Interviewer: A leucine sits on a helix beside the open strand edge of our target, an SDR family oxidoreductase from Frischella perrara.

The target sequence is: MLFGFKRTRTEYSKGRIVIINSTVNAALLGFTKAASKYLGNHGICLNVVNPWITESESWQNIATNFAKSLNTTPELLNDNFKKMNPLNRFTDVDDIGQTIAFLLSENANYINGASINLDGGASIGY

The starting minibinder, 64 residues long, is: MSELVRRILFAIARRLGGDDPPEVTVDPDTLRVTLNGRVAVVIEDPDASDDDDPRHFVVVRARA

In silico complex, binder last:
């Protein structure tokens, strides 16, 4: 079951993952909104952070295997992905850590039910 | 627990730390992170398959 960007990552993994991930992302957004309303009435804020590609051992394994199937190198594959990102890089663990720490701080008191794509602008939609 | 999760936890703890740094625990069975005994992050991976690459971080904050 294949279409569009599904072929960049999930085709290596399990072919079905892209469809499930799309459904889960929509369900996660809906759950976040519903849960935030309920939890907000109890003094709890709930938000979601969705990072883009982050350099990791897991990503290195995916990139290596995907590069083999495309008869290229992981270096070239990663360079192509980075060029697709408006900020020309992968997500950093500090990007994620700083955003989560901010959401846990008093400075985020009015942020509730947000689903934040921490992706440098790589995603097109909400 | 994946090395990515460990690096993210360190980045969070560094931002929340001070003279009395938070006590961080991880429960891999429930994919929860607690800070000083309170749930602060739930790592959402509904396809918790052979890959341990988290895609969603649910952040939970109790308001004062």
């Amino acid at each position: 079951m294949l279409f569009g960007f599904k072929r960049t990552r999930t085709e290596y993994s399990k072919g079905r993952i892209v469809i499930i991930n799309s459904t889960v992302n929509a369900a996660l957004l809906g759950f976040t909104k519903a849960a935030s309303k309920y939890l907000g009435n109890h003094g709890i804020c709930l938000n979601v952070v969705n990072p883009w590609i982050t350099e990791s051992e897991s990503w290195q394994n995916i990139a290596t295997n995907f590069a083999k199937s495309l008869n290229t190198t992981p270096e070239l594959l990663n360079d192509n992905f980075k060029k697709m990102n408006p900020l020309n890089r992968f997500t950093d663990v500090d990007d994620i850590g700083q955003t989560i720490a901010f959401l846990l701080s008093e400075n985020a008191n009015y942020i509730n039910g947000a689903s934040i794509n921490l992706d440098g602008g790589a995603s097109i939609g909400y | 627990m994946s090395e990515l999760v460990r690096r993210i936890l360190f980045a969070i703890a560094r931002r929340l730390g001070g003279d009395d740094p938070p006590e961080v625990t991880v429960d891999p069975d429930t994919l929860r992170v607690t800070l000083n005994g309170r749930v602060a992050v739930v790592i959402e991976d509904p396809d918790a398959s052979d890959d341990d690459d988290p895609r969603h971080f649910v952040v939970v904050r109790a308001r004062a």

How does the binder meet that leucine?

Designer: It is target Leu104, and binder Ala40, Val59 and Arg61 gather around it. The binder's fourth strand pairs with the target backbone at Cys45, Asn47 and Val49, while its first helix lies along the target helix from Val93 to Ala101. All structures and outcomes here are computed predictions, untested by experiment.

Interviewer: Does changing binder alanine 11 to glutamate leave binding unchanged?

Designer: No, predicted binding goes up, and this variant becomes the reference, the design that further substitutions build on. In the first helix, Ala11 only grazes the target, whereas glutamate rests against target Val93. Binder Asp51 also gains a backbone hydrogen bond to target Ser58. These gains may outweigh repulsion from nearby target Asp94.

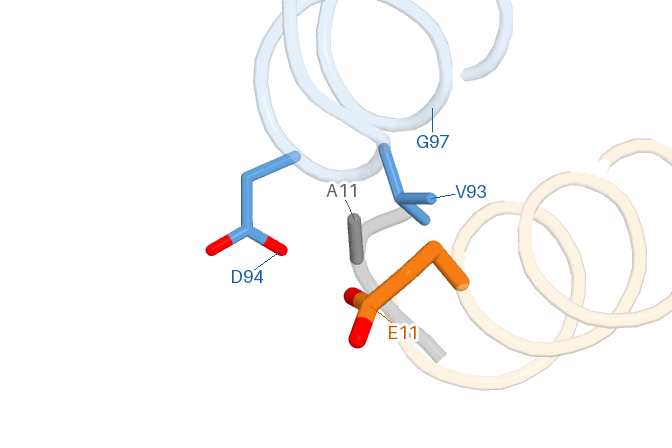
Binder alanine 11 to glutamate, with the old side chain gray, the new one orange, and target Val93, Asp94 and Gly97 blue. Throughout, dashed lines are the polar contacts of just the one model drawn; some don't hold up in repeat predictions, and the text doesn't count them.

Interviewer: Can arginine 7 to phenylalanine be regarded as beneficial for the binder?

Designer: No, it is predicted to be very detrimental. Binder Arg7, also in the first helix, leans on target Val93, and with phenylalanine no reliable pose emerges. A rigid ring may be a poor replacement for a flexible, positive chain.

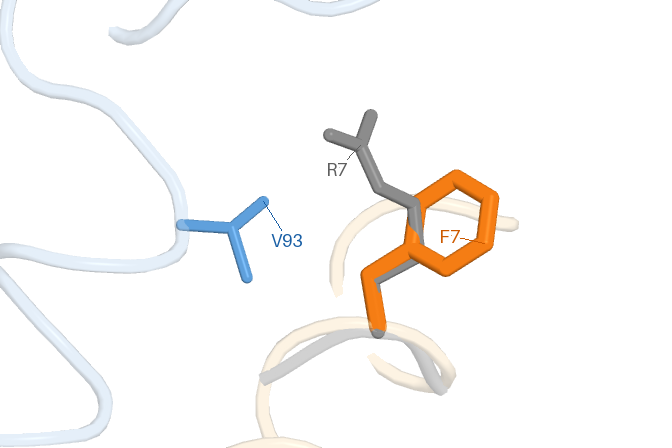
Binder arginine 7 to phenylalanine, beside target Val93.

Interviewer: What does arginine 7 to glutamate do to affinity?

Designer: It sharply reduces predicted affinity. Glutamate still touches target Val93, so that contact alone is not enough. With the phenylalanine result, this suggests that positive charge or reach matters here.

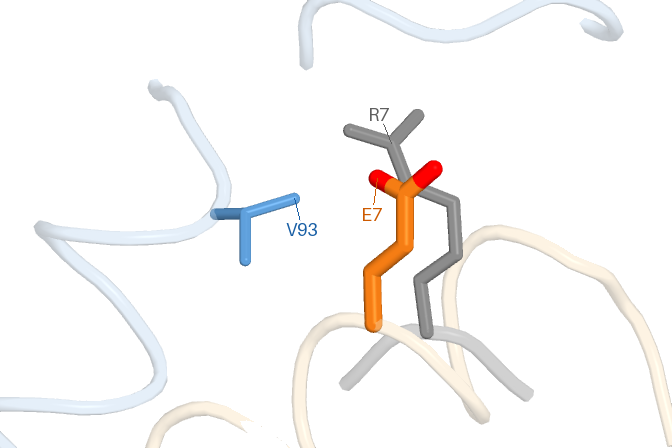
Binder arginine 7 to glutamate, beside target Val93.

Interviewer: Does arginine 55 to phenylalanine retain, exceed or fall short of the reference's binding?

Designer: It falls far short in the prediction. Either side chain, on the binder's fourth strand, only skims target Val49, Asn50 and Pro51, so the contacts do not explain the loss.

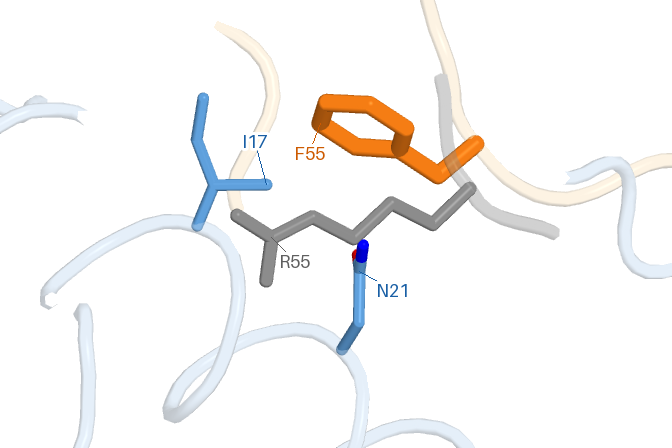
Binder arginine 55 to phenylalanine, with target Ile17 and Asn21.

Interviewer: Compared with the reference, is binding improved by combining isoleucine 8 to tyrosine, glutamate 11 to tryptophan, proline 28 to glutamate and proline 46 to tyrosine?

Designer: No, predicted binding declines steeply, and the binder has no dependable placement. In the reference, Ile8 nestles against target Val93 and Ile96, Glu11 meets Val93, and both loop prolines lack lasting target contacts. Two large rings might crowd the helix interface, but no substitution can be blamed individually.

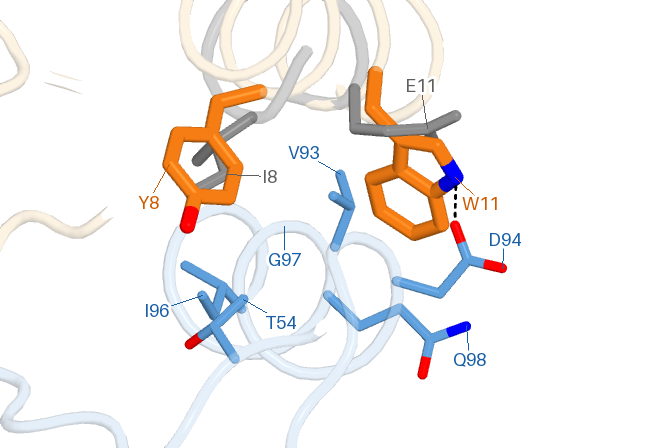
Binder glutamate 11 to tryptophan and isoleucine 8 to tyrosine, with target residues including Val93, Asp94 and Ile96.

Interviewer: Do arginine 7 to lysine, leucine 16 to methionine, arginine 32 to glycine and alanine 62 to glutamate together leave binding unchanged?

Designer: Yes, predicted binding is about the same, so the reference stays. Although the pose shifts, Lys7 keeps the contact with target Val93, and Met16 covers target Ala101 and Leu104 as leucine does. Both preserve the original chemistry, which may explain the tolerance. Binder position 32 still has no steady partner, and position 62 still only brushes target Gly43 and Ile44.

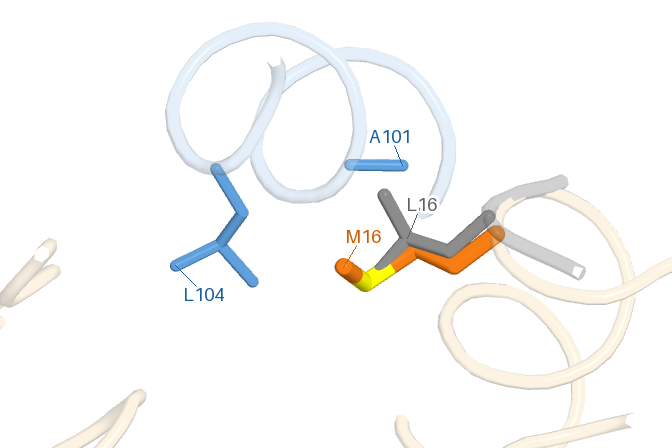
Binder leucine 16 to methionine, with target Ala101 and Leu104.

Interviewer: Is it beneficial to combine leucine 4 to serine, isoleucine 8 to tyrosine, leucine 16 to phenylalanine and valine 59 to phenylalanine?

Designer: No, the prediction is far worse, with no trustworthy pose. All four original residues touch the target: Leu4 at Thr54 and Ser56, Ile8 at Val93 and Ile96, Leu16 at Ala101 and Leu104, and Val59 at Ile100, Leu103 and Leu104. Three rings may overfill this interface while serine gives up packing, though their effects cannot be separated.

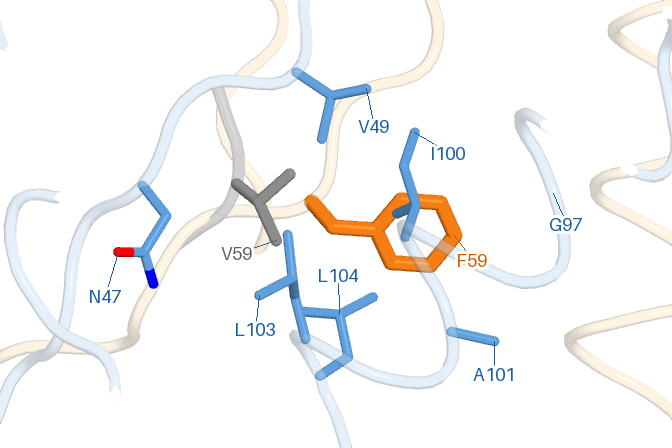
Binder valine 59 to phenylalanine, laid onto the earlier pose, with target residues including Ile100, Leu103 and Leu104.

Interviewer: What happens to affinity with valine 41 to tryptophan, glutamate 44 to histidine, valine 59 to methionine and arginine 61 to leucine?

Designer: Modelled affinity drops greatly, and the binder sits differently. Val59 and Arg61 pair with the backbone of target Asn47 and Cys45, whereas their replacements lie against target Ile19 and Ile17. Binder positions 41 and 44, on the third strand, lose their faint contacts. Backbone pairing probably depends on suitable side chains around it.

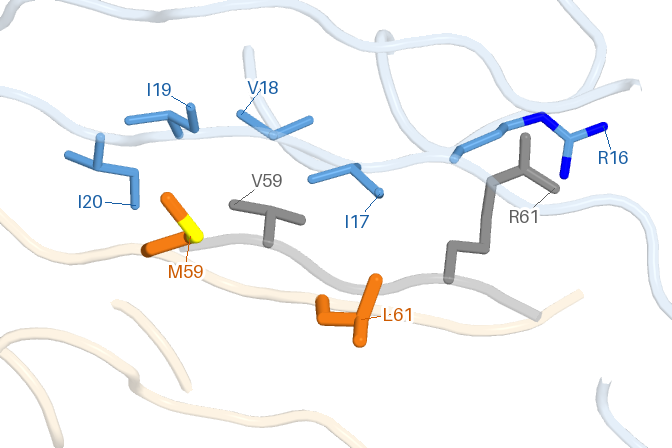
Binder arginine 61 to leucine and valine 59 to methionine, with the old binder laid onto the new pose near target Ile17 and Ile19.

Interviewer: Does the arginine 15 to asparagine variant match, exceed or fall short of the reference?

Designer: It falls short in predicted binding. From the first helix, Arg15 spans target Gln98 and Ala101, but the shorter asparagine reaches only Gln98. Binder Ile12 loses target Gly97 and binder Asp51 loses target Ser58, although Glu11 gains contact with target Asp94. Length seems useful here.

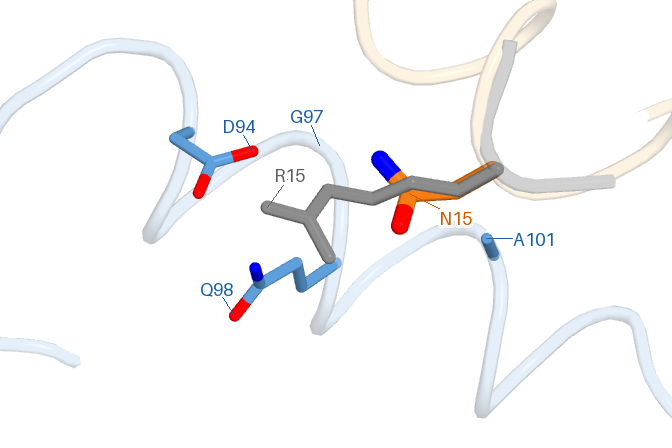
Binder arginine 15 to asparagine, with the old binder laid onto the new pose near target Gln98 and Ala101.

Interviewer: Does aspartate 53 to alanine improve on the reference?

Designer: No, computed binding declines. In a binder loop, Asp53 hydrogen-bonds to target Ser56, while alanine has no polar side chain and merely grazes target Ser58. A new salt bridge from binder Asp50 to the target's own Arg7 apparently fails to compensate.

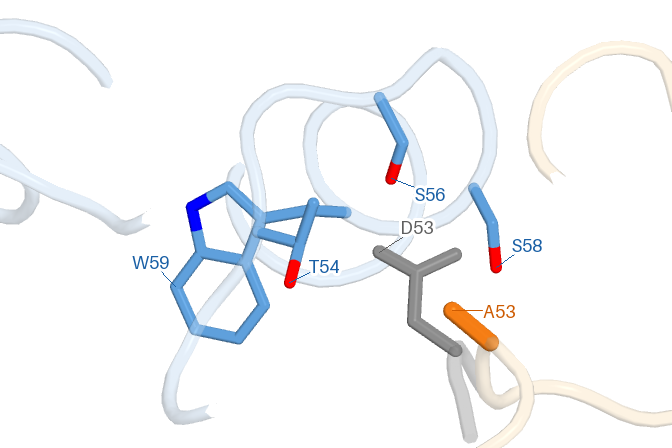
Binder aspartate 53 to alanine, with target Thr54, Ser56, Ser58 and Trp59.

Interviewer: Does glutamate 11 to methionine leave binding as it is?

Designer: No, predicted binding goes down. Methionine removes the negative charge near target Asp94, but settles against target Gly97 instead of Val93. The Val93 contact, or a polar tip, may matter more than relieving repulsion.

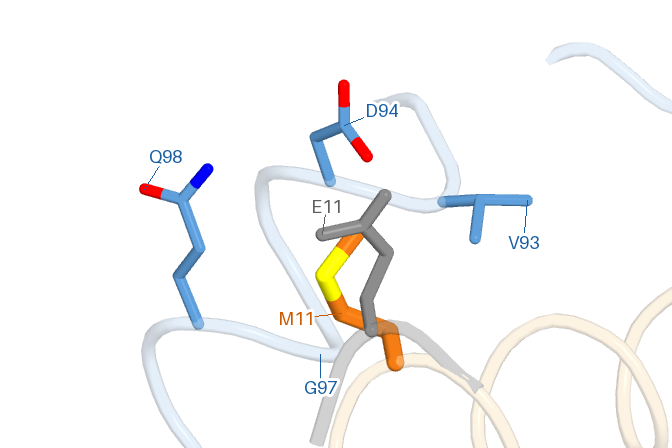
Binder glutamate 11 to methionine, with target Val93, Asp94, Gly97 and Gln98.

Interviewer: Can proline 28 to tyrosine, alanine 40 to glycine, alanine 48 to valine and arginine 55 to lysine be considered a beneficial set?

Designer: No, it is strongly detrimental in the prediction. On the third strand, glycine gives up most of Ala40's contact with target Leu104. Loop positions 28 and 48 remain without partners, and position 55 remains marginal. Binder Val41 and Val60 gain contacts with target Leu104 and Leu46, respectively. The missing methyl group is a plausible cause, but it is not isolated.

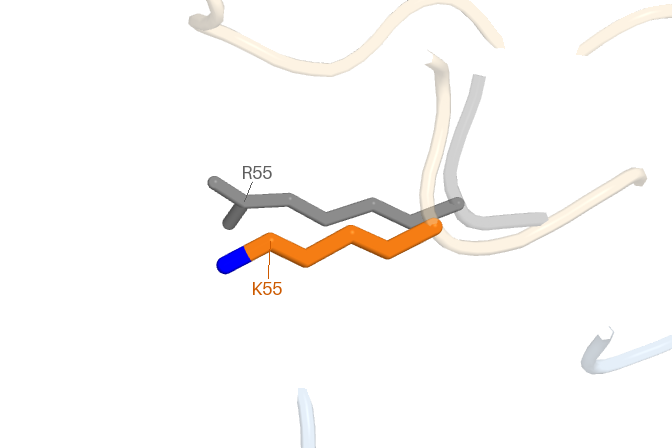
Binder arginine 55 to lysine, with no target residue close enough to draw.

Interviewer: What does arginine 32 to valine do to affinity?

Designer: It raises predicted affinity, and this variant, which keeps Glu11, becomes the reference. Neither residue has a steady target contact, and the only addition is binder Arg55 approaching the similarly charged target Arg7, so the contacts offer no explanation. Valine generally favors strands and might stabilize the binder's second strand, where it sits.

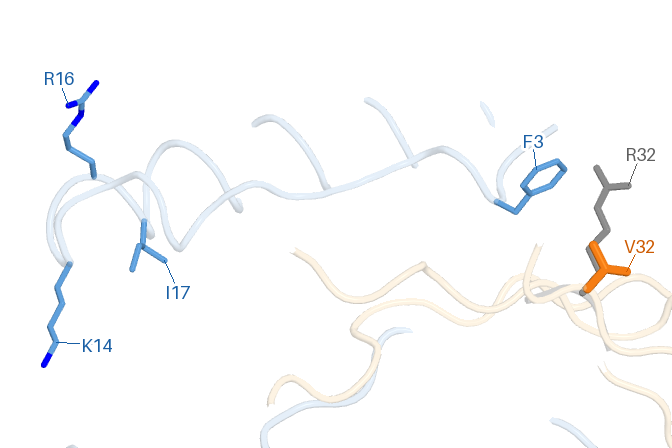
Binder arginine 32 to valine, with target Phe3, Lys14, Arg16 and Ile17.

Interviewer: Does alanine 40 to tyrosine retain, exceed or fall short of this reference's binding?

Designer: It is predicted to fall far short. Alanine fits against target Leu104, while tyrosine meets target Ile17 in a shifted pose. Binder Asp53 and Arg61 lose hydrogen bonds to target Ser56 and Ser105, respectively. The space beside Leu104 appears too tight for a ring.

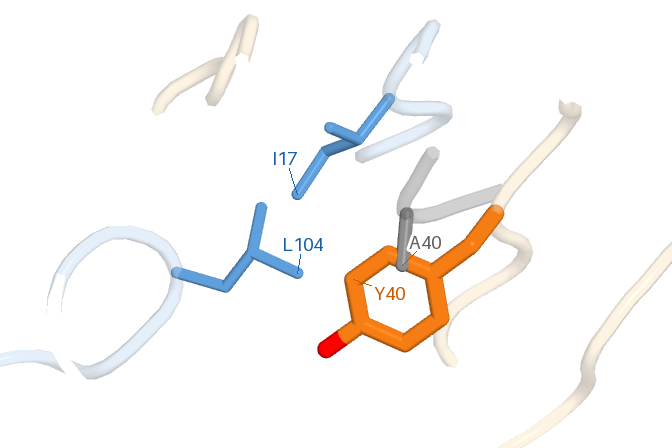
Binder alanine 40 to tyrosine, with the old binder laid onto the new pose near target Ile17 and Leu104.

Interviewer: Against the reference, does proline 54 to phenylalanine improve binding?

Designer: No, modelled binding declines. This loop proline has no regular target partner, and phenylalanine hardly reaches target Asn21. Binder Asp51 loses its backbone hydrogen bond to target Ser58, so proline's rigidity may help position its neighbors.

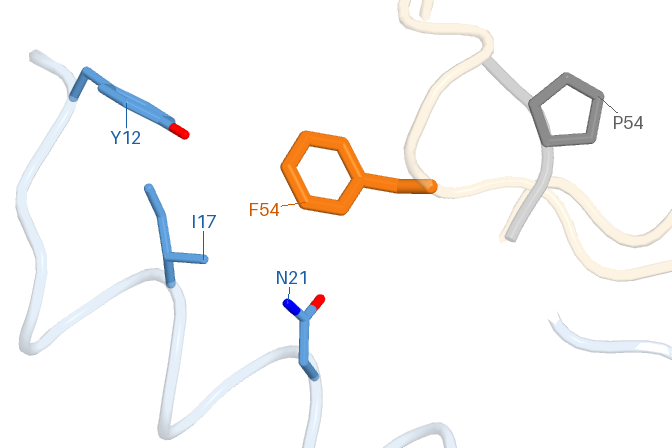
Binder proline 54 to phenylalanine, with the old binder laid onto the new pose near target Tyr12, Ile17 and Asn21.

Interviewer: Does aspartate 51 to glutamate leave binding unchanged?

Designer: Yes, it is essentially unchanged in the prediction, and Asp51 stays. Both loop residues make the backbone hydrogen bond to target Ser58 and carry the same charge, so the extra length seems to matter little.

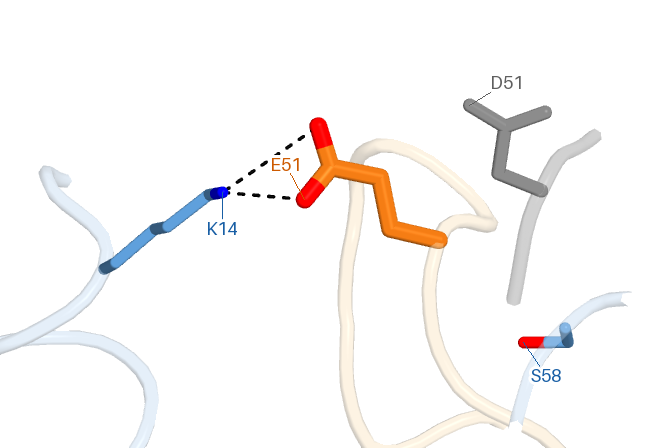
Binder aspartate 51 to glutamate, with target Lys14 and Ser58.

Interviewer: With Val32 now in the binder, can arginine 55 to phenylalanine be regarded as beneficial?

Designer: No, it is again predicted to be detrimental. Phenylalanine removes the like-charge pairing with target Arg7 and lies against target Pro51, but binder Asp51 and Asp53 lose their hydrogen bonds to target Ser58 and Ser56. Here a local gain may cost the neighboring loop its hold.

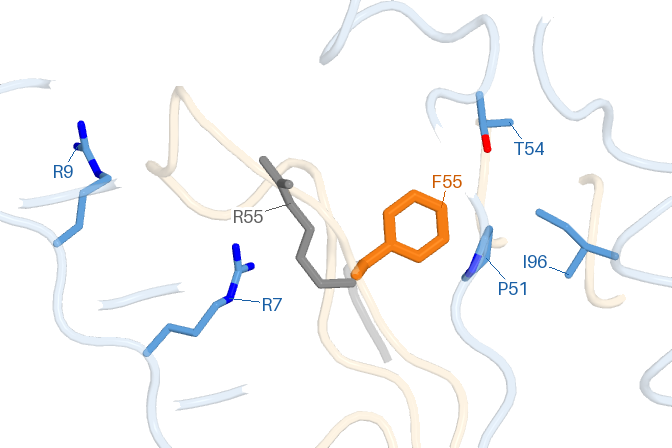
Binder arginine 55 to phenylalanine, with target residues including Arg7, Pro51 and Thr54.

Interviewer: What do aspartate 45 to leucine, serine 49 to aspartate, aspartate 53 to asparagine and alanine 62 to arginine together do to affinity?

Designer: They raise predicted affinity, and all four are kept. Asn53 preserves the hydrogen bond to target Ser56 and adds packing and a hydrogen bond to the backbone of target Thr54, perhaps because an amide can donate as well as accept. Arg62 lies against target Ile44, which alanine scarcely reaches. Loop positions 45 and 49 have no steady contacts before or after.

Nearby, binder Asp50 takes over the bond to target Ser58 from Asp51, which now touches target Ile62, and binder Asp52 bonds to target Ser56. Binder Arg61 loses its bond to the backbone of target Leu104. The credit belongs to the set as a whole.

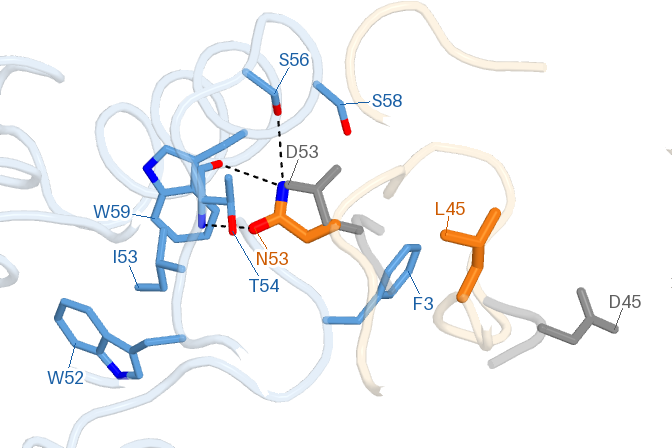
Binder aspartate 53 to asparagine and aspartate 45 to leucine, with target residues including Thr54, Ser56 and Ser58.

Interviewer: Which design is best overall?

Designer: That one, carrying Glu11, Val32, Leu45, Asp49, Asn53 and Arg62. It is predicted to bind far better than the start, with a confidently modelled interface.

Its sequence is: MSELVRRILFEIARRLGGDDPPEVTVDPDTLVVTLNGRVAVVIELPDADDDDNPRHFVVVRRRA

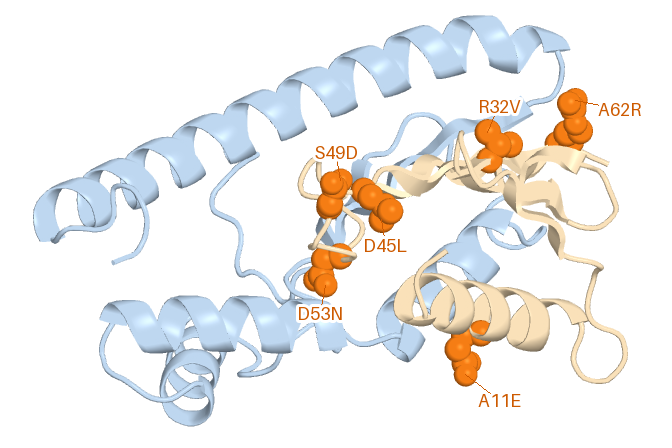
The final complex, with the target pale blue, the binder pale orange and side chains that differ from the start as orange spheres.

Interviewer: What does this target want from a binder?

Designer: The predictions favor backbone pairing from binder Phe57, Val59, Arg61 and Arg63 to target Val49, Asn47, Cys45 and Gly43. Alongside it, they favor aliphatic side chains at binder positions 8, 12, 16 and 59 against the target helix, with a small alanine at 40 beside target Leu104.

On the binder helix, they prefer a long positive residue at 7, glutamate over alanine or methionine at 11, and arginine's reach at 15. In the loop, they favor hydrogen-bonding residues facing target Thr54, Ser56 and Ser58, followed by binder Pro54 and Arg55. They disfavor aromatic rings at binder positions 7, 40, 54 and 55, charge reversal at 7, loss of the polar group at 53, and combinations that add bulk at 8 or 59.